# Antibody designs against an enamine/imine deaminase

The target was an enamine/imine deaminase from Pseudomonadota.

Target sequence: MSDIERSHTGTRMSQIVKHGDTIYLAGQVGTAGASVAQQTQDCLDKIDALLAEAGSDNTRILQCVIWLADMADFEEMNGVWDAWVPEGHAPARACGEAKLARPDLLVELIVTAAAK

Starting Fv, with heavy (HC) and light (LC) chains each numbered sequentially: VH: QVQLPESGPRLVKPSETLSLTCSVSGESVSNPFFYWTWIRQHPGKGLEWIGNIYSSGVTYYSPSLKTRLTISIDTSKNQFYLRLNSATAADTAVYYCARQPDPFRILYGNDDGVEVWGQGTTVTVSS VL: DIVMTQSPLSLPVTPGEPASISCRSSQSLEHNNVFTFLDWYLQKPGQSPQLLIYLASNRFSGVPDRFSGSGSGTYFTLKISRVEAEDVGVYYCMQDYTTPRTFGQGTKVEIK

In silico complex, binder last:
Amino acid sequence: MSDIERSHTGTRMSQIVKHGDTIYLAGQVGTAGASVAQQTQDCLDKIDALLAEAGSDNTRILQCVIWLADMADFEEMNGVWDAWVPEGHAPARACGEAKLARPDLLVELIVTAAAK
Amino acid sequence: QVQLPESGPRLVKPSETLSLTCSVSGESVSNPFFYWTWIRQHPGKGLEWIGNIYSSGVTYYSPSLKTRLTISIDTSKNQFYLRLNSATAADTAVYYCARQPDPFRILYGNDDGVEVWGQGTTVTVSS
Amino acid sequence: DIVMTQSPLSLPVTPGEPASISCRSSQSLEHNNVFTFLDWYLQKPGQSPQLLIYLASNRFSGVPDRFSGSGSGTYFTLKISRVEAEDVGVYYCMQDYTTPRTFGQGTKVEIK
């Protein structure tokens, strides 16, 4: 049996890749055209769902990379992020600017987590 | 697998509210990787997007219908709904509901048969 | 709203021959010079619409390779290399660039 597990696998990507004790999530995006706050919440909801499917949760996130289409949205995104992060369990986080795949996408989150 | 039967009255009087239900089976309306759409097709004419709702409750409506239109979701019944107030003869159409995938998944090749349409239901607006 | 205009609106075809449908958008559907947000649907007689082509040129799962999409910017083409009897129906282009999503008027393909 392979020691790499993949879920929701398409032609170019899997939503979840699990190797040993580590879970890698594909980049998550929100509702195109919504506010950055709503898109951030959508990303976090998707991350919660994918981690739960993989047998983990947001207290076990190791790293999160955040791409914003425009850094002017930084504080609005943080408002949603800060409300979601479990006390004492903030992941290693990086945030920067990147062009995203759709013109109406404003934020993308990339999560690596530990398995339970 | 996933089925999306539409239901509701087939005949609606002018000025009354057109109300339809999409009953989802084989998938949860709470799944954040899909969104739920209403489309209609007028007799002898093409398709018209009406609007959609995400599991979060965020909605997008056709501007031409926006002032009369409400789309809502009930996660406990696994259903989503169309309400179109002040119906006119122009609202006579076949109405479809659909589950549509997160566009990001489509962009990166997660296209494994995830878009599903209902069979359609005909609604006639007539006195 | 982005207006989508299809041509022709009616297309009689002979089985075994190629067919072509064009679609024009009122503004560019390109993003980052990489993605083109144009989809093609087929509605066979008595059926619900089904996705054929997404992002202008990608065949959806299970779609025969005789179907191909091309184009960029504001002009797009769906081609059927060898029409079969089962290909009859109404073909729609749709833009997924911005809300509201909008369809072309449809092209009715039927056997001569």
């Amino acid at each position: 049996m392979s020691d790499i597990e993949r879920s929701h696998t398409g032609t170019r990507m899997s939503q979840i890749v699990k190797h040993g004790d580590t879970i890698y999530l594909a980049g998550q995006v929100g509702t195109a055209g919504a506010s950055v706050a709503q898109q951030t919440q959508d990303c976090l909801d998707k991350i919660d769902a994918l981690l739960a499917e993989a047998g983990s949760d947001n207290t076990r996130i190791l790293q999160c990379v955040i791409w914003l289409a425009d850094m002017a949205d930084f504080e609005e995104m943080n408002g949603v992020w800060d409300a979601w992060v479990p006390e004492g369990h903030a992941p290693a986080r990086a945030c920067g600017e990147a062009k995203l795949a759709r013109p109406d996408l404003l934020v993308e989150l990339i999560v690596t987590a530990a398995a339970k | 697998q996933v089925q999306l039967p539409e239901s509701g009255p087939r005949l609606v009087k002018p000025s009354e509210t057109l109300s339809l239900t999409c009953s989802v089976s084989g998938e949860s309306v709470s799944n954040p990787f899909f969104y739920w759409t209403w489309i209609r097709q007028h007799p002898g004419k093409g398709l018209e997007w009406i609007g959609n709702i995400y599991s979060s409750g965020v909605t997008y409506y056709s501007p031409s219908l926006k002032t009369r239109l409400t789309i809502s979701i009930d996660t406990s019944k696994n259903q989503f709904y169309l309400r179109l107030n002040s119906a006119t003869a122009a609202d006579t159409a076949v109405y479809y509901c659909a589950r549509q995938p997160d566009p990001f998944r489509i962009l990166y090749g997660n296209d494994d048969g995830v878009e599903v349409w209902g069979q359609g239901t005909t609604v006639t607006v007539s006195s | 709203d982005i207006v989508m205009t299809q041509s022709p609106l009616s297309l009689p075809v002979t089985p075994g021959e190629p067919a072509s449908i064009s679609c024009r958008s009122s503004q560019s559907l390109e993003h980052n010079n990489v993605f083109t947000f144009l989809d093609w649907y087929l509605q066979k007689p008595g059926q619900s619409p089904q996705l054929l082509i997404y992002l202008a040129s990608n065949r959806f799962s299970g779609v025969p390779d005789r179907f191909s999409g091309s184009g960029s910017g504001t002009y797009f083409t769906l081609k059927i290399s060898r029409v079969e009897a089962e290909d009859v129906g109404v073909y729609y282009c749709m833009q997924d660039y911005t809300t509201p999503r909008t369809f072309g008027q449809g092209t009715k393909v039927e056997i001569k």

All structures and outcomes here came from computed predictions, not from measurements.

## Design 1: HC tyrosine 60 to phenylalanine, HC isoleucine 106 to proline, LC phenylalanine 37 to tyrosine

This variant's predicted bond with the target was stronger than that of the starting Fv, the initial reference. In CDR-H2, HC Phe60 gave up hydrogen bonds to the backbone of target Ala32 and Ala34 and lay against Thr31 and Gly33. In CDR-H3, HC Pro106 gained a backbone hydrogen bond to target Arg12. In CDR-L1, LC Tyr37 added a hydrogen bond to the target's Ala101 backbone. Credit could not be divided, and all three were carried forward as the reference.

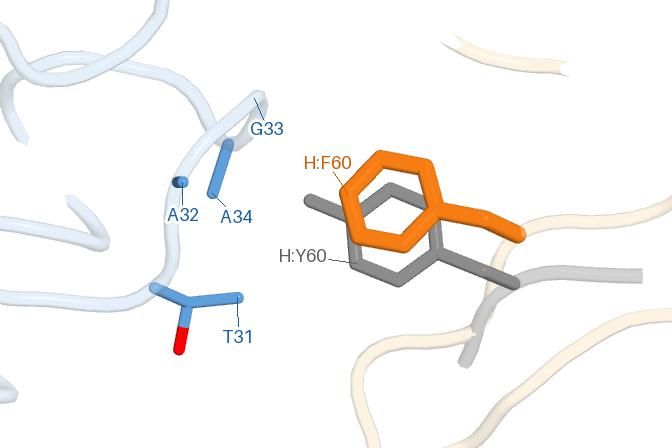
HC tyrosine 60 (gray) to phenylalanine (orange), with target Thr31, Ala32, Gly33 and Ala34 (blue). Each close-up shows one of several predicted models, with close polar atoms joined by dashes; some don't hold up in repeat predictions, and the text doesn't count them.

## Design 2: HC tyrosine 108 to histidine, LC asparagine 32 to glutamine, LC tyrosine 97 to aspartate

These replacements were a predicted loss for binding. LC Gln32 lost the asparagine's contact with target Lys99 and its hydrogen bond to the Leu100 backbone. In CDR-L3, LC Asp97 only grazed target Arg102, where tyrosine had made a backbone hydrogen bond while resting on Pro103. HC position 108 stayed peripheral. The pose shifted, perhaps because the light chain's hold had loosened.

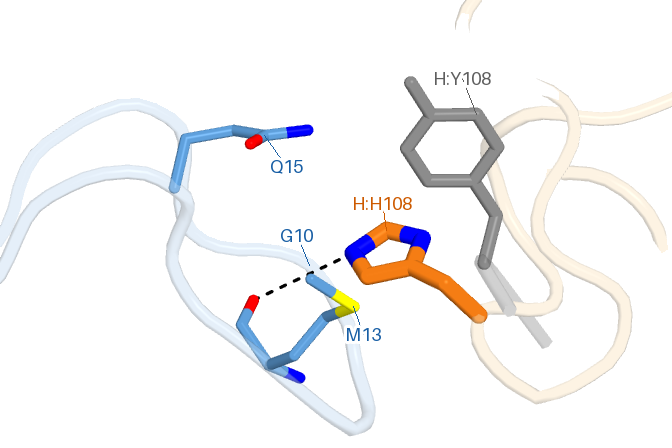
HC tyrosine 108 to histidine, with target Gly10, Met13 and Gln15.

## Design 3: LC aspartate 96 to asparagine

Per the model, binding moved downward from the reference. This CDR-L3 residue kept its backbone hydrogen bond to target Arg102 but lost the salt bridge. The amide's similar shape apparently could not substitute for a negative charge.

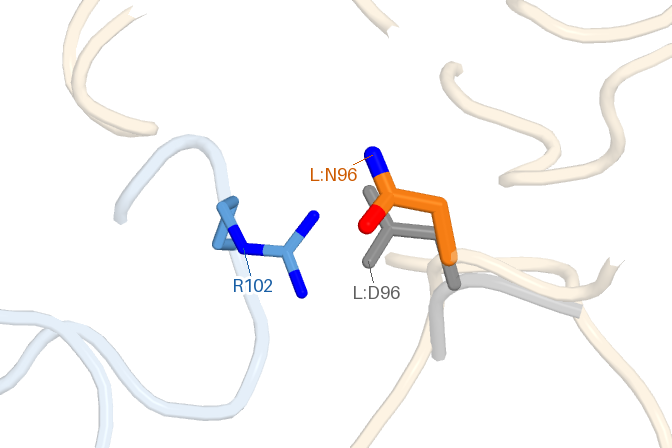
LC aspartate 96 to asparagine, with target Arg102.

## Design 4: LC tyrosine 37 to phenylalanine

With this reversion, the predicted bond was about as strong as in the reference, which stayed unchanged. The hydrogen bond to target Ala101 disappeared, while the ring lay against Arg102 and Pro103. The hydroxyl seemed dispensable, suggesting that the first design's gain came from its heavy chain.

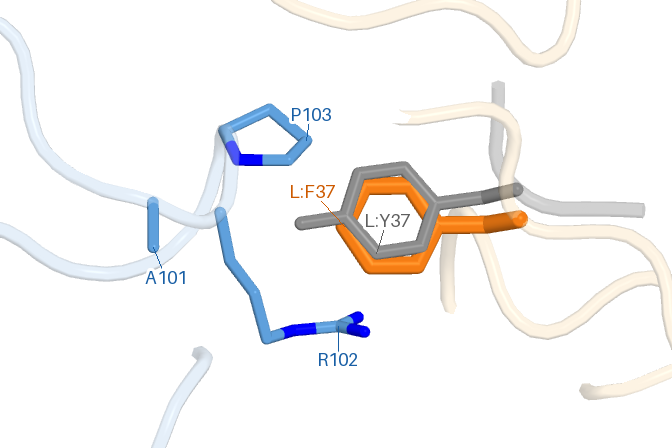
LC tyrosine 37 to phenylalanine, with target Ala101, Arg102 and Pro103.

## Design 5: HC tyrosine 54 to phenylalanine, HC leucine 107 to glycine, LC phenylalanine 35 to methionine

The combination was a large predicted loss for binding. HC Phe54 still met target Thr31, but LC Met35 scarcely reached Ala101, which the ring had covered. HC position 107 made little contact either way, although glycine may have loosened CDR-H3, where Pro106 lost its hydrogen bond to target Arg12.

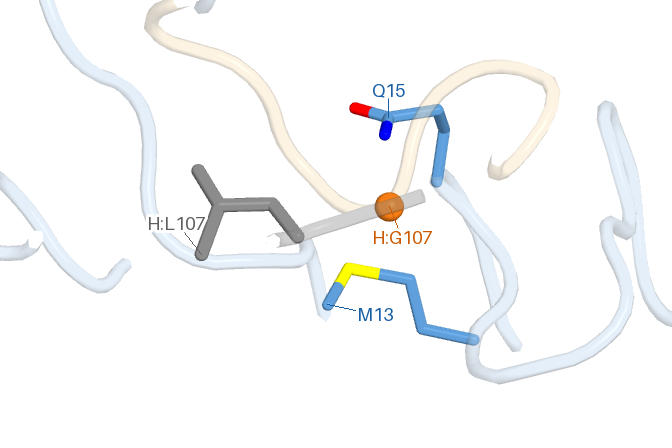
HC leucine 107 to glycine, with target Met13 and Gln15.

## Design 6: HC aspartate 111 to serine

Modelled binding fell below the reference. This CDR-H3 aspartate had hydrogen-bonded to target Thr11, whereas the shorter, neutral serine found no lasting partner. The bond from HC Pro106 to target Arg12 also went, suggesting that the aspartate helped seat the loop.

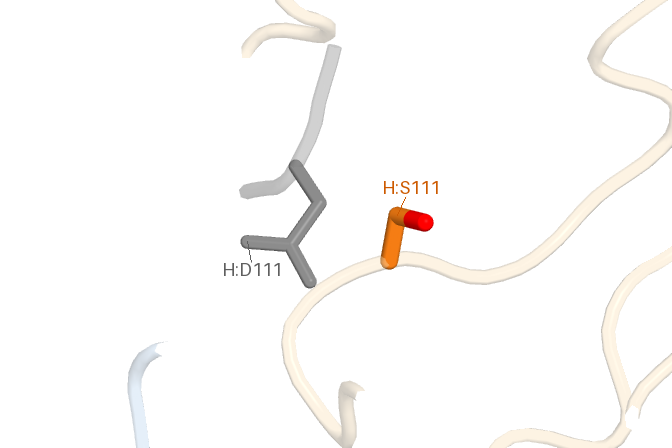
HC aspartate 111 to serine, with the old binder overlaid on the new pose and no target residue near enough to draw.

## Design 7: HC phenylalanine 60 to histidine, LC tyrosine 37 to phenylalanine

In this variant, the predicted bond was weaker than in the reference. HC His60 traded packing on target Thr31 and Gly33 for a hydrogen bond to the Ala32 backbone, and LC Phe37 again lacked the bond to Ala101. Since the LC replacement alone had been neutral, histidine was the likelier cause: this target loop seemed to prefer a nonpolar ring.

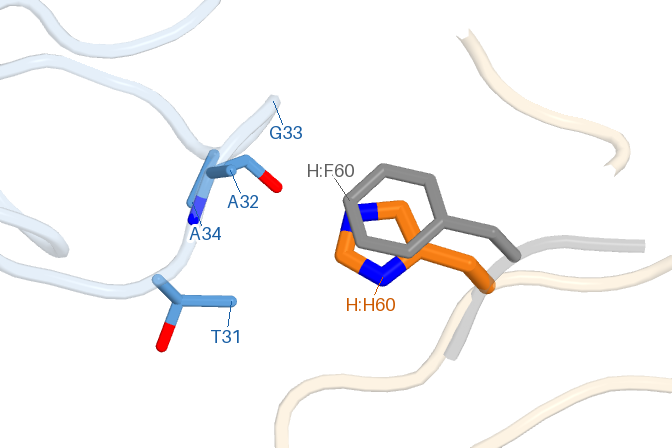
HC phenylalanine 60 to histidine, with target Thr31, Ala32, Gly33 and Ala34.

## Design 8: HC phenylalanine 104 to arginine

This CDR-H3 replacement was a predicted gain for binding and became the reference. Phenylalanine had leaned on target Arg102, while arginine made no persistent contact, so its own contacts did not explain the gain. Elsewhere, LC Arg101 no longer sat close to target Arg102, possibly easing repulsion.

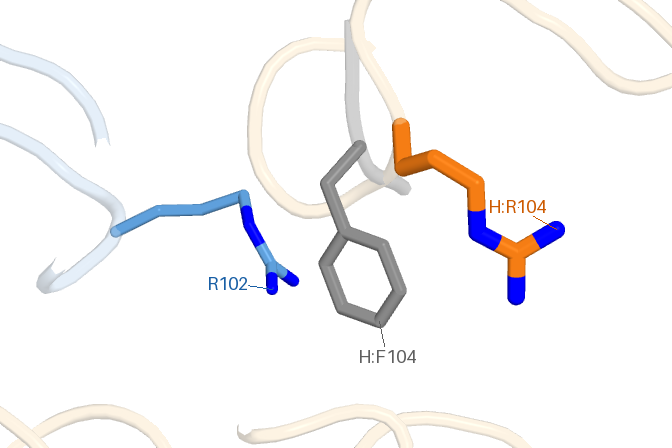
HC phenylalanine 104 to arginine, with target Arg102.

## Design 9: LC aspartate 96 to asparagine

Per the model, binding moved sharply downward from the new reference. The salt bridge to target Arg102 was again lost, the pose shifted, and LC Arg101 returned to that arginine's vicinity. The aspartate may have both anchored Arg102 and offset the nearby positive charge.

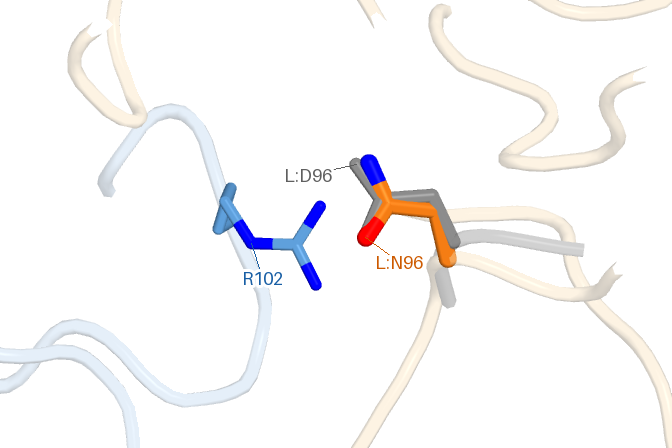
LC aspartate 96 to asparagine, with target Arg102.

## Design 10: HC arginine 105 to serine

The serine variant's predicted bond was far weaker than the reference's. Neither residue touched the target consistently, but other CDR-H3 residues lost contacts with target Thr11, Arg12 and Val29 and formed new ones. The arginine may have supported the loop's conformation.

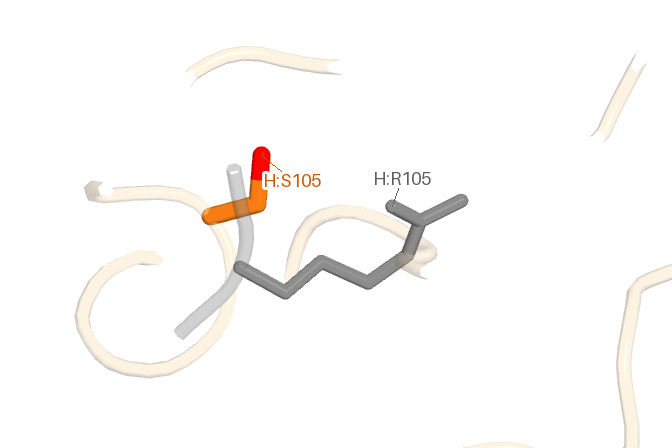
HC arginine 105 to serine, with no target residue near enough to draw.

## Design 11: HC proline 103 to glycine, HC leucine 107 to aspartate, HC aspartate 112 to glutamine

These CDR-H3 replacements were a large predicted loss for binding. HC Gly103 left target Val29, HC Asp107 only brushed the Ala101 that leucine had covered, and HC Gln112 lost already faint contacts. HC Asp111 also released target Thr11. A new salt bridge from HC Arg105 to target Glu108 evidently did not compensate.

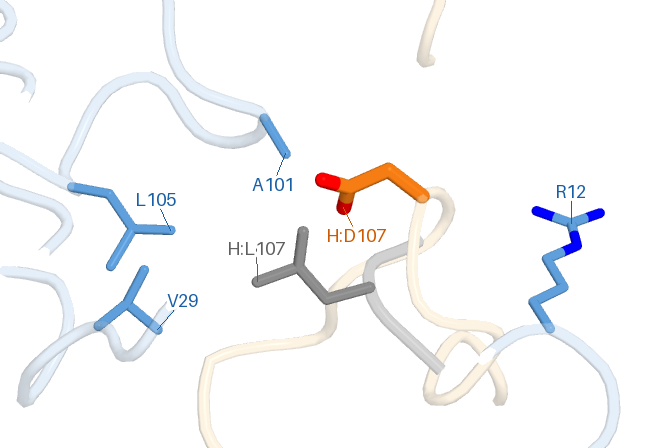
HC leucine 107 to aspartate, with target Arg12, Val29, Ala101 and Leu105.

## Design 12: HC valine 58 to asparagine, HC leucine 107 to asparagine, LC tyrosine 37 to lysine

Computed binding dropped far below the reference. HC Val58 had rested on target Gln38, HC Leu107 on Ala101, and LC Tyr37 on Arg102. The new complex could not be placed reliably, so its contacts were unknown. Lost nonpolar surface and a lysine near target Arg102 were plausible causes.

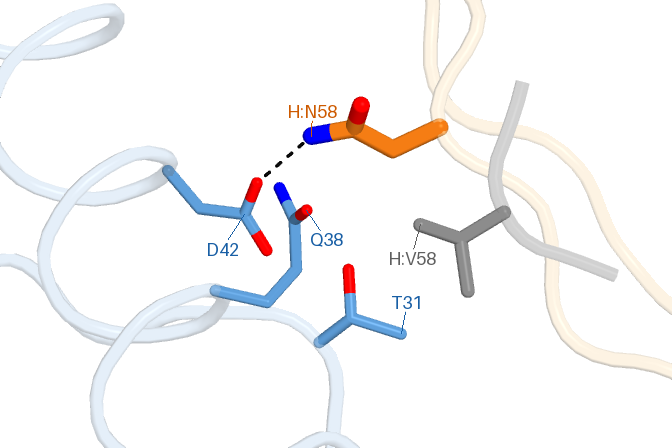
HC valine 58 to asparagine, with target Thr31, Gln38 and Asp42.

## Design 13: HC phenylalanine 33 to leucine, HC tyrosine 108 to asparagine, LC aspartate 96 to serine

Here the predicted bond was much weaker than in the reference, and the pose shifted. In CDR-H1, HC Leu33 lost the ring's contacts with target Gln15, Lys46 and Leu50. HC Asn108 exchanged target Met13 and Gln15 for a hydrogen bond to Thr11. LC Ser96 lacked the salt bridge to target Arg102, a loss that had already looked costly alone.

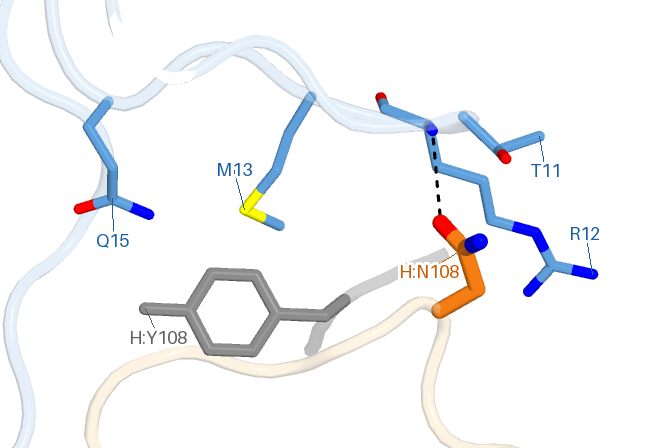
HC tyrosine 108 to asparagine, with target Thr11, Arg12, Met13 and Gln15.

## Design 14: HC aspartate 111 to serine

On this reference, the replacement was a large predicted loss for binding. Aspartate had packed against target Thr11 and hydrogen-bonded to its backbone and side chain, and serine kept none of this. HC Arg104 also came near target Lys46, possibly adding repulsion.

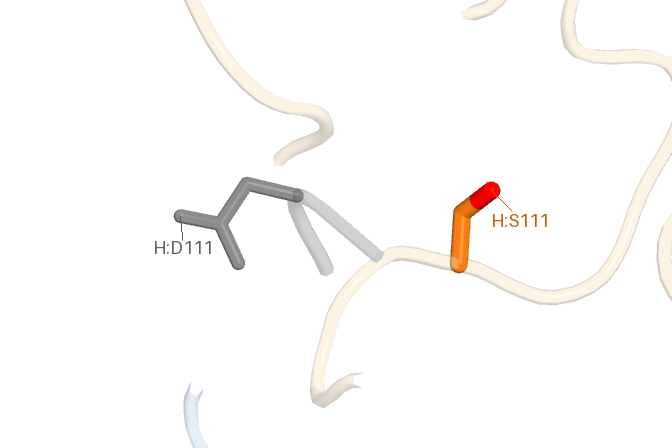
HC aspartate 111 to serine, with the old binder overlaid on the new pose and no target residue near enough to draw.

## Design 15: HC proline 32 to leucine, HC proline 103 to glycine

Per the model, binding moved upward, and this design became the reference. In CDR-H1, HC Leu32 reached both Asp45 and Lys46 on the target helix, where proline had met only Lys46. HC Gly103 retained just a trace of contact with target Val29. Broader helix coverage may have helped, though neither replacement was tried alone. The gain came despite LC Arg101 approaching target Arg102 again.

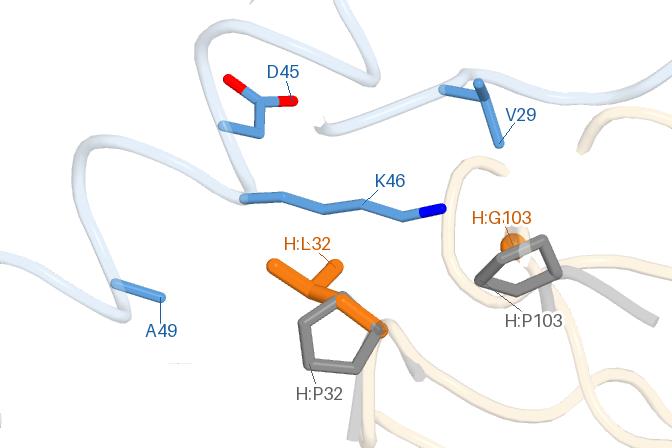
HC proline 32 to leucine and proline 103 to glycine, with target Val29, Asp45, Lys46 and Ala49.

## Design 16: HC phenylalanine 60 to tyrosine, LC histidine 31 to tyrosine, LC tyrosine 37 to phenylalanine

This variant's predicted bond was far weaker than the reference's. HC Tyr60 lost target Thr31. LC Tyr31 packed broadly but lost histidine's hydrogen bond to the target's Arg102 backbone, and LC Phe37 lost the bond to Ala101. The pose shifted and LC Asn32 released target Leu100, perhaps because the larger ring at LC position 31 crowded that loop.

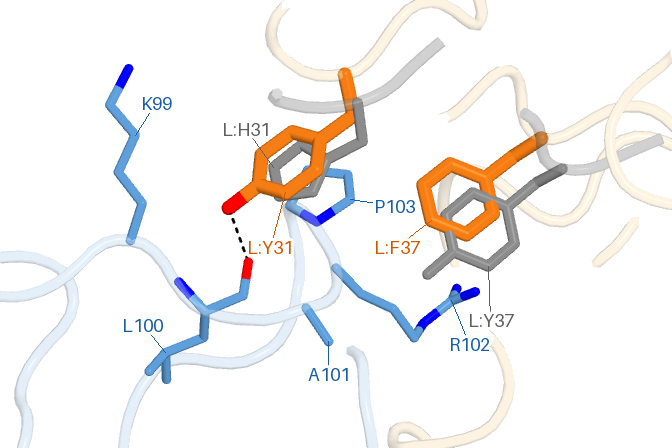
LC histidine 31 to tyrosine and tyrosine 37 to phenylalanine, with target Lys99, Leu100, Ala101, Arg102 and Pro103.

## Design 17: HC phenylalanine 60 to arginine, HC tyrosine 108 to asparagine

The pair was a predicted loss for binding. HC Arg60 kept target Thr31 but lost Gly33, while HC Asn108 still touched Met13. HC Tyr54 and Leu32 also lost target Thr31 and Asp45, respectively. Either missing ring could have been responsible.

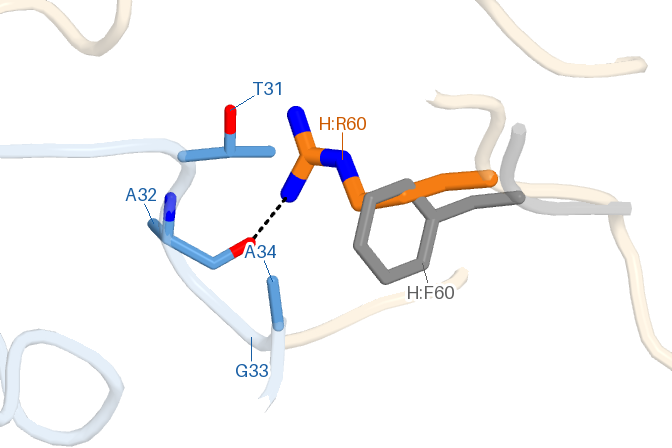
HC phenylalanine 60 to arginine, with target Thr31, Ala32, Gly33 and Ala34.

## What the predictions favored

Design 15 was the best overall, with a confidently modelled interface and predicted binding far above the start. It carried HC Leu32, Phe60, Gly103, Arg104 and Pro106, and LC Tyr37.

Final sequence: VH: QVQLPESGPRLVKPSETLSLTCSVSGESVSNLFFYWTWIRQHPGKGLEWIGNIYSSGVTFYSPSLKTRLTISIDTSKNQFYLRLNSATAADTAVYYCARQPDGRRPLYGNDDGVEVWGQGTTVTVSS VL: DIVMTQSPLSLPVTPGEPASISCRSSQSLEHNNVFTYLDWYLQKPGQSPQLLIYLASNRFSGVPDRFSGSGSGTYFTLKISRVEAEDVGVYYCMQDYTTPRTFGQGTKVEIK

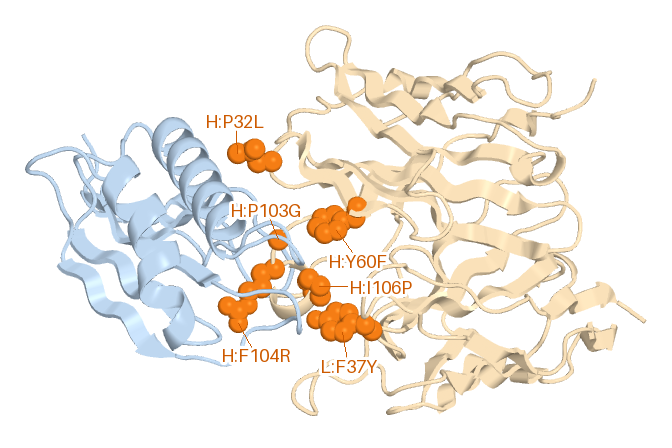
The whole final complex, with the target pale blue, the binder pale orange and side chains differing from the start as orange spheres.

The predictions favored a firm hold on the target loop from Lys99 to Pro103, above all through a negative charge at LC position 96 facing Arg102. LC His31 and Asn32 supplied hydrogen bonds to that loop's backbone, and rings at LC positions 35, 37 and 97 covered it, with tyrosine or phenylalanine serving at 37.

On the heavy chain, they favored phenylalanine at 60 over target Thr31 and Gly33. The best design also placed nonpolar Leu32 and Phe33 against the target helix, with Asp102 pairing with target Lys46. In CDR-H3, arginine was preferred to phenylalanine at 104, and Arg105 and Asp111 were worth keeping, although none of the three made a steady contact in the final model.

The clearest things to avoid were neutralizing LC Asp96 and putting serine at HC position 105 or 111. More polar residues at HC position 60, and replacements of HC Leu107 or Tyr108, also accompanied predicted losses, but only in combination with other changes.